The target was a nuclear transport factor 2 family protein from Isoptericola.

Target sequence: MSRNADLESRLDQVESIQALHRVVAEYAHGADKRDLGRFLATFHADGVWDVGVARFVGGDQIRAAIEHQWDAQPQMHHWTTNTSITLTGRDTADGVSDVAALTQVADGRWVLSAGSYFDSFERRDGIWAIAARRAVVHSSVDLAP

Starting minibinder: PPKVKVPSHQAYMAVDILYNVLPEGVKSVEIKGDIVYVEVKREYVGSPPGLDEDDEDDTVILEFDISNSSRKEEIEKLIKEFKEQ

The two are predicted to dock like this:
Amino acid sequence: MSRNADLESRLDQVESIQALHRVVAEYAHGADKRDLGRFLATFHADGVWDVGVARFVGGDQIRAAIEHQWDAQPQMHHWTTNTSITLTGRDTADGVSDVAALTQVADGRWVLSAGSYFDSFERRDGIWAIAARRAVVHSSVDLAP
Amino acid sequence: PPKVKVPSHQAYMAVDILYNVLPEGVKSVEIKGDIVYVEVKREYVGSPPGLDEDDEDDTVILEFDISNSSRKEEIEKLIKEFKEQ
């Protein structure tokens, strides 16, 4: 590999990791700000959202899931941290994140949850997005009113 | 079919999702005391702890202990409404 080709490959890797951090952040912004277009854009059209007991495949099911979640949770605030991205190919990557979520449920109680995201990403037509996200809730604590 | 215990802190959310977002995946539901059993088509179940991903059964039984749930009555109402359809 020539020096110029090596530098271009390394730049693409750095830019890809930066773009993937943006995808991870945009998921939280879309969810928390109740922005459907922003939320759905973080997934590929055939993306998978796995929440453990249930699995949503494709934009229609993912839309139904997040819209129902917004109806059930008047407020949500996600902090996604410790994101570790591994490029597994030129157009593929994996990610692991920690997440803390503060949510209000319909009766006005606040719940603090700790979890993880286990992600696979794909770049298609120059666009990185989630191919699959597995969300695991490790613990939840009801907060006093 | 394999049985998977759902963590108690996820019980209301799990029942709510299955009945209100993915009802086509629910094959049957049964309550025995404070334990709810929901049989779900395999393709609608994600990756809960304790499920063998290589299992080829076409359904999974999700088991929910609601004895200590603050939303026990809401869960019971959802199940009753589903059974009346």

All structures and binding outcomes here came from computational prediction, not from measurement.

The first variant carried I17->Y in the binder's first helix, where the isoleucine lay against target F56. It ranked worse than the template, the best design so far, which at this point was the starting sequence. The tyrosine still met F56, reached target V51 and hydrogen bonded to target Q69. These additions did not explain the decline, although the site may suit a smaller side chain.

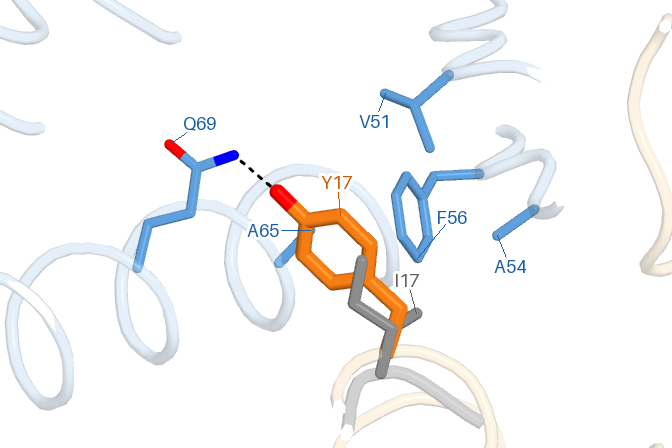
I17->Y near target V51, F56 and Q69, with the old side chain gray, the new one orange and target residues blue. Each close-up shows one of several predicted models, with close polar atoms joined by dashes; the discussion ignores those that don't recur across predictions.

On the same helix, V21->W replaced a valine nestled among target F56, A64, A65 and H68. Predicted affinity was lower. The binder shifted, leaving the tryptophan against target A54 and F56, while binder A14, I17 and L22 lost their contacts. The indole was probably too large for the valine's niche.

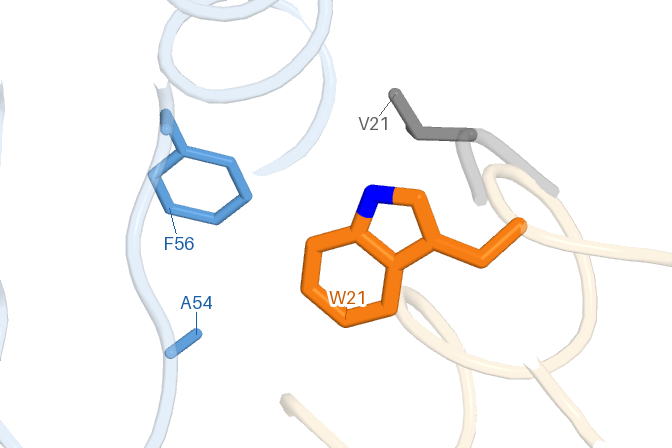
V21->W beside target A54 and F56, with the old binder laid onto the new pose.

The next variant combined A14->D, D16->E, E43->K and S47->A. A14 had rested on target V53, D16 had hydrogen bonded to H68, and E43 had grazed R55. S47, in a loop, had made hydrogen bonds to target D50 and G52. This set was expected to reduce affinity greatly. The side-chain hydrogen bonds to H68 and D50 disappeared, and D14 placed a charge against nonpolar V53. Any of these changes could have contributed.

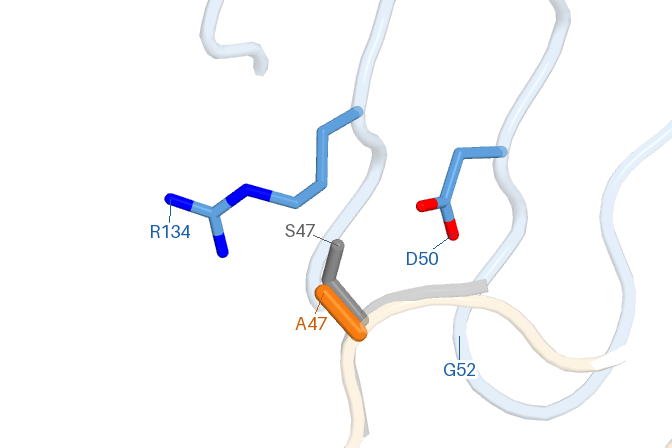
S47->A near target D50, G52 and R134.

Q10->K, E43->R, G46->H and S47->Q were then made together. Q10 had only brushed target V53 and V137, and E43 had brushed R55, whereas G46 and S47 had paired their backbones with G52. The variant was far less likely to bind, by the model, and could not be placed reliably. Larger residues may have disrupted the closely fitted loop, but no single mutation could be blamed.

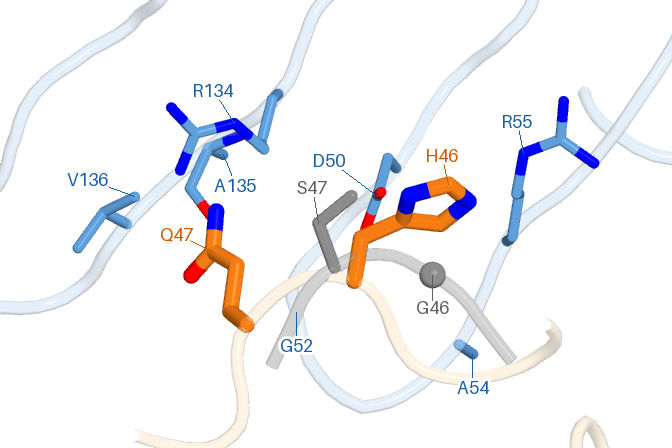
G46->H and S47->Q near target D50, G52, R55 and R134.

Q10->M altered only the glutamine that skimmed target V53 and V137. Predicted affinity stayed about the same. Methionine settled against V137, but this nonpolar contact brought no evident benefit.

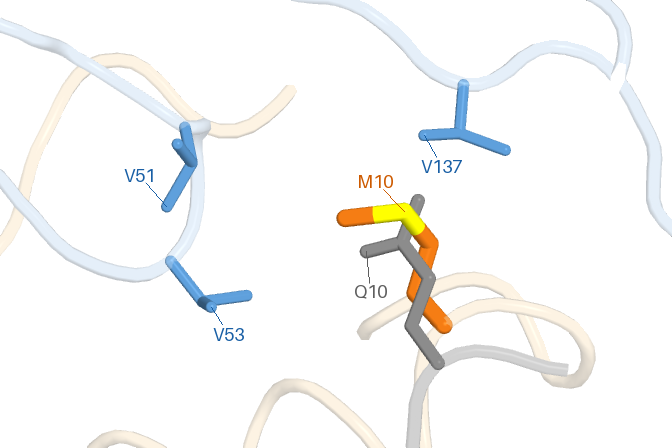
Q10->M beside target V51, V53 and V137.

Another variant joined D16->E and N20->E, at residues touching target H68, with S47->H and P48->A, in the loop that met D50 and G52. It ranked worse. H47 kept the serine's hydrogen bonds and extended to target R134, A135 and V136, but E16 made no hydrogen bond to H68 and A48 lost the proline's contact with G52. Those losses may have outweighed the gains.

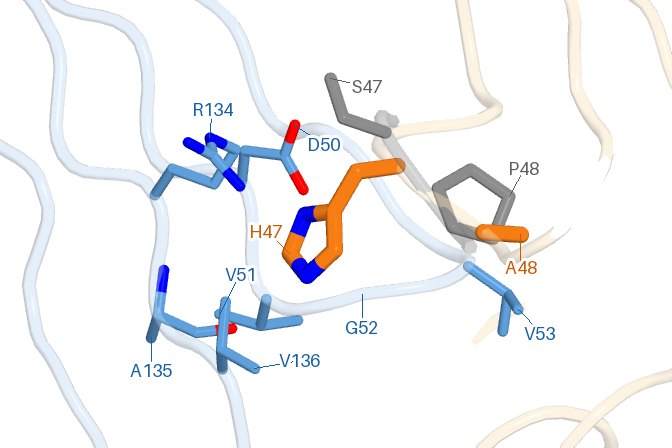
S47->H and P48->A near target D50, G52, R134 and V136.

Q10->D put an acid in place of the glutamine lying loosely by target V53 and V137. The ranking was essentially unchanged. Aspartate scarcely reached V137, and binder H9 picked up a contact with target H138. Position 10 seemed to contribute little in this template.

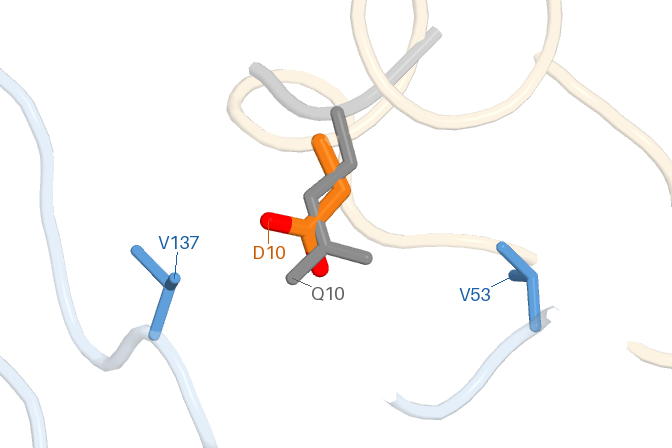
Q10->D beside target V53 and V137.

S47->E changed just the serine that hydrogen bonded to target D50 and G52. This mutation was expected to reduce affinity. Glutamate touched target R134 and kept the backbone bond to D50, but lost the side-chain bond to D50 and the pairing with G52. A carboxylate cannot normally donate a hydrogen bond as serine does, and it may also have been repelled by D50.

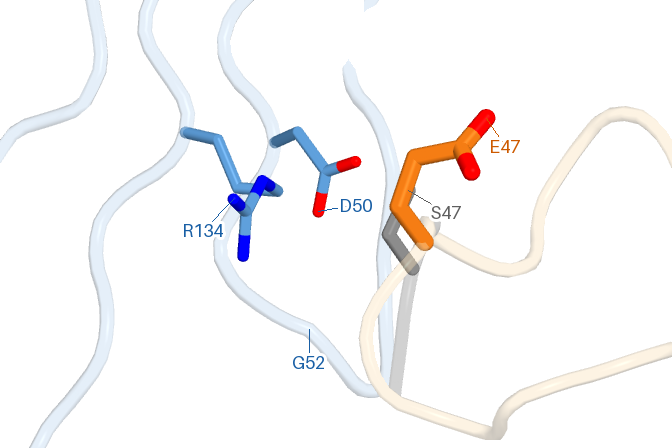
S47->E among target D50, G52 and R134.

R71->Y replaced a binder loop arginine that sat close to another positive charge, target R109. Predicted affinity was higher, and the variant became the template. Tyrosine lay against target A72 and A106 and hydrogen bonded to the A72 backbone. The gain could have come from these contacts, from relief of repulsion, or from both.

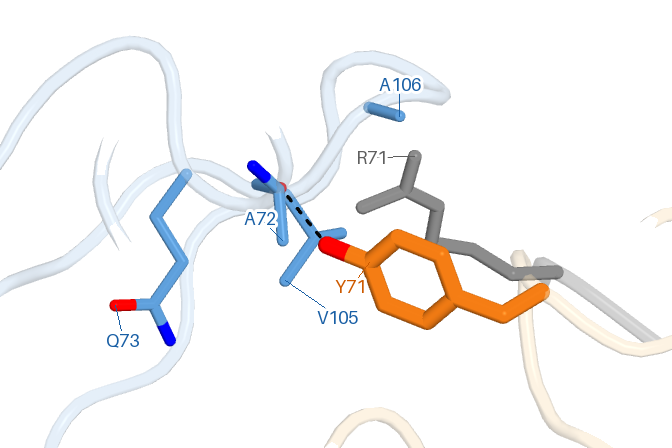
R71->Y near target A72, V105 and A106, with the old binder laid onto the new pose.

The following variant carried I17->L, Y19->F, L22->E and the reversion Y71->R. In the new template, I17, Y19 and L22 had no persistent target contacts, while Y71 touched A72 and A106. The variant was more likely to bind, by the model, and all four mutations were carried forward. L17 and E22 met target F56, F19 made no lasting contact, and R71 touched V105 despite again lying near R109. Binder H9 also gained hydrogen bonds to the backbone of target V137 and H138. A better seating of the first helix may have helped, though the credit could not be divided among the mutations.

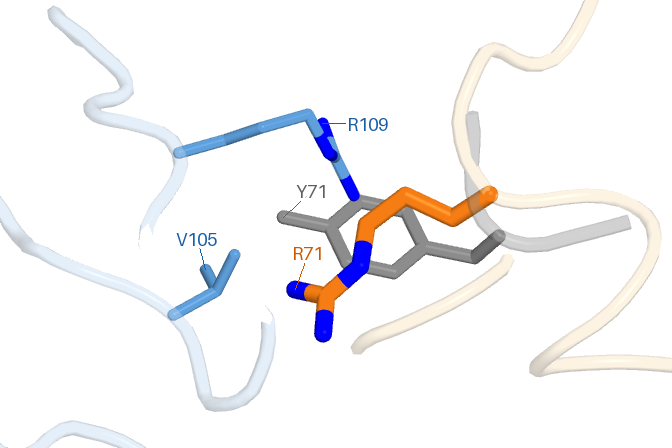
Y71->R near target V105 and R109, with the old binder laid onto the new pose.

V6->I enlarged a loop residue that leaned on target V53. Predicted affinity hardly moved, and the template was retained. Isoleucine made the same contact, suggesting that either branched side chain sufficed.

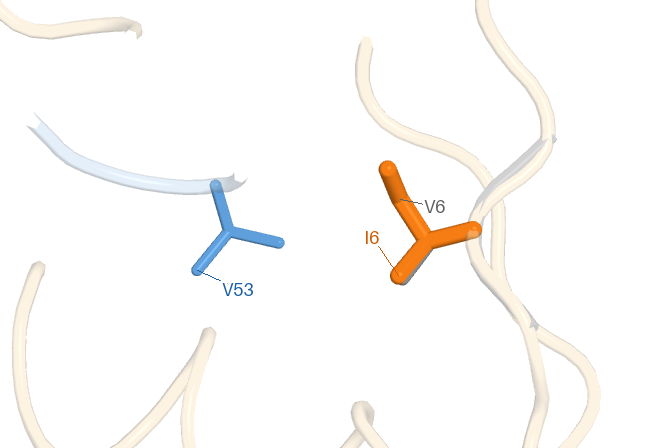
V6->I beside target V53.

H9->Y, L17->R, G46->A and R71->H were introduced together. H9 had lain along target V137, H138 and S139, L17 had touched F56, G46 had paired with G52, and R71 had touched V105. The combination ranked far worse and gave no dependable pose. Loss of the histidine's hydrogen bonds, a charge at a nonpolar site and crowding at the glycine were all plausible causes.

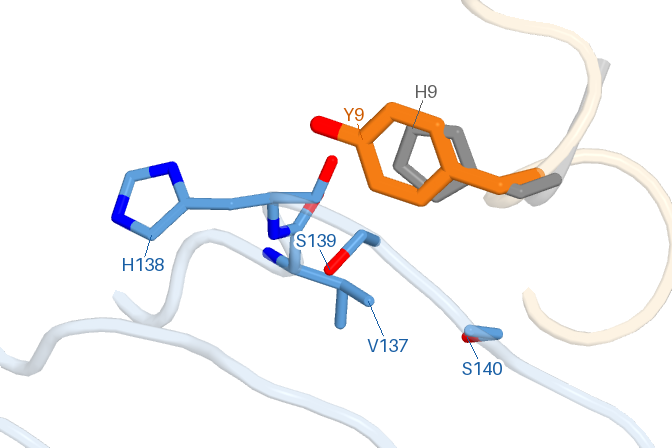
H9->Y near target V137, H138, S139 and S140, with the variant laid onto the earlier design's pose.

I31->L changed a binder strand residue that had no lasting contact with the target. The variant was about as likely to bind, by the model, and was not kept. Leucine also stayed clear of the interface, as might be expected of so conservative an exchange.

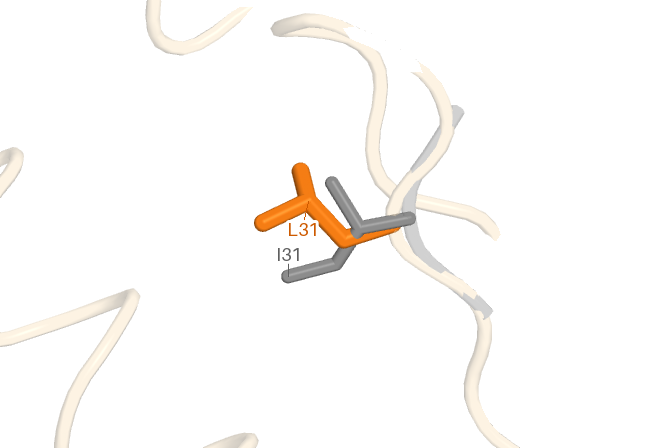
I31->L, with no target residue near enough to be drawn.

P49->E replaced a loop proline that likewise made no steady target contact. It was expected to enhance affinity, and the variant became the template. Glutamate formed no stable contact either, so the contacts offered no explanation. An indirect effect on the neighbouring residues of the loop was possible.

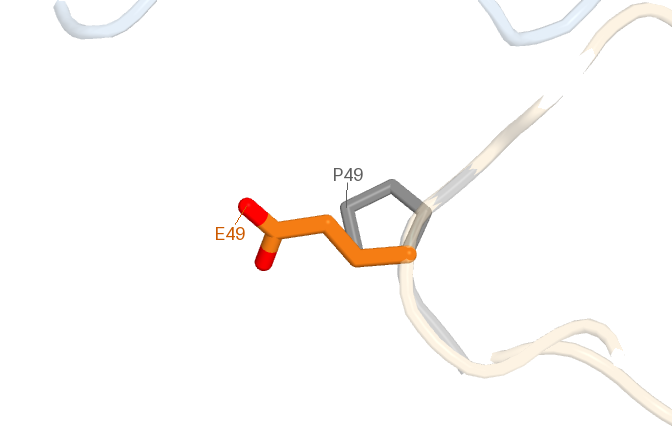
P49->E, with no target residue within drawing range.

Q10->W replaced a glutamine that by now hydrogen bonded to the backbone of target V137. Predicted affinity was much lower. Tryptophan pressed against target V51 and V137 without that bond, and binder H9 lost its bond to H138. Since methionine and aspartate had been tolerated before this bonding developed, the cost may have reflected the ring's bulk, the position's new role, or both.

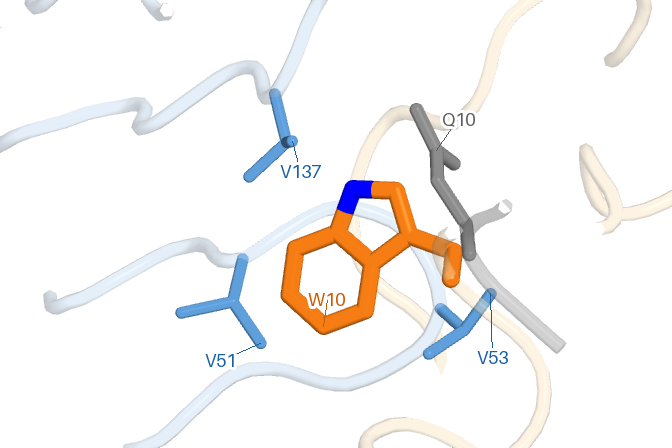
Q10->W among target V51, V53 and V137.

D16->Y exchanged the aspartate that hydrogen bonded to target H68 for an aromatic residue. The variant ranked far worse. Tyrosine touched H68 without bonding to it, and binder H9 lost its hydrogen bonds to target V137 and H138. The short aspartate probably helped to position the whole helix, consistent with the earlier variants containing E16.

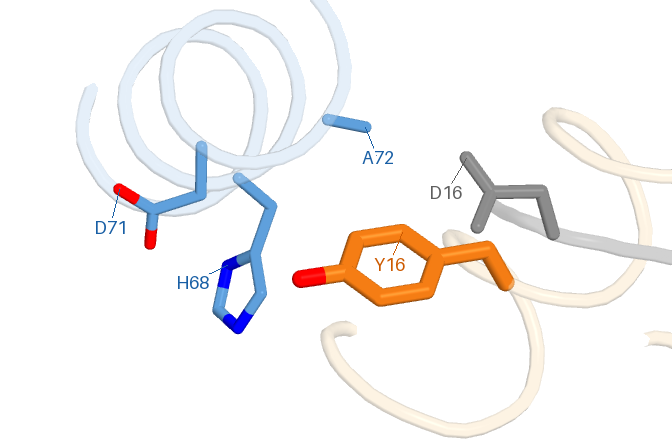
D16->Y near target H68, D71 and A72.

The best design overall carried I17->L, Y19->F, L22->E and P49->E. It ranked far better than the start, and its interface was predicted with confidence.

Final sequence: PPKVKVPSHQAYMAVDLLFNVEPEGVKSVEIKGDIVYVEVKREYVGSPEGLDEDDEDDTVILEFDISNSSRKEEIEKLIKEFKEQ

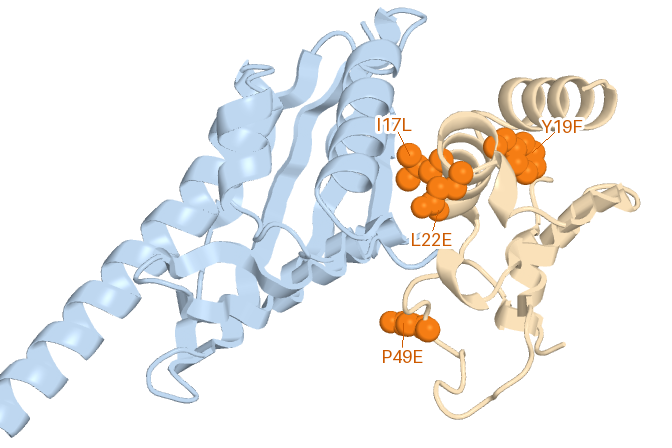
The final complex, with the target pale blue, the binder pale orange and side chains that differ from the start as orange spheres.

For this target, the predictions favored modest nonpolar side chains on the hydrophobic surface: valine or isoleucine at binder position 6 and alanine at 14 against target V53, leucine at 17 against F56, and valine at 21 among F56, A64, A65 and H68. Around these, they favored hydrogen bonds from binder D16 to target H68 and from binder H9 and Q10 to the target backbone at V137 and H138. The best design also kept the backbone pairing of binder Y44 with target R55 and of G46 and S47 with G52, with the serine hydroxyl bonded to D50. Glutamate was preferred to proline at 49 for unclear reasons, and both tyrosine and arginine at 71 appeared in improved designs. The predictions disfavored large aromatic residues at 10, 16, 17 and 21 and glutamate at 47, even where these added contacts.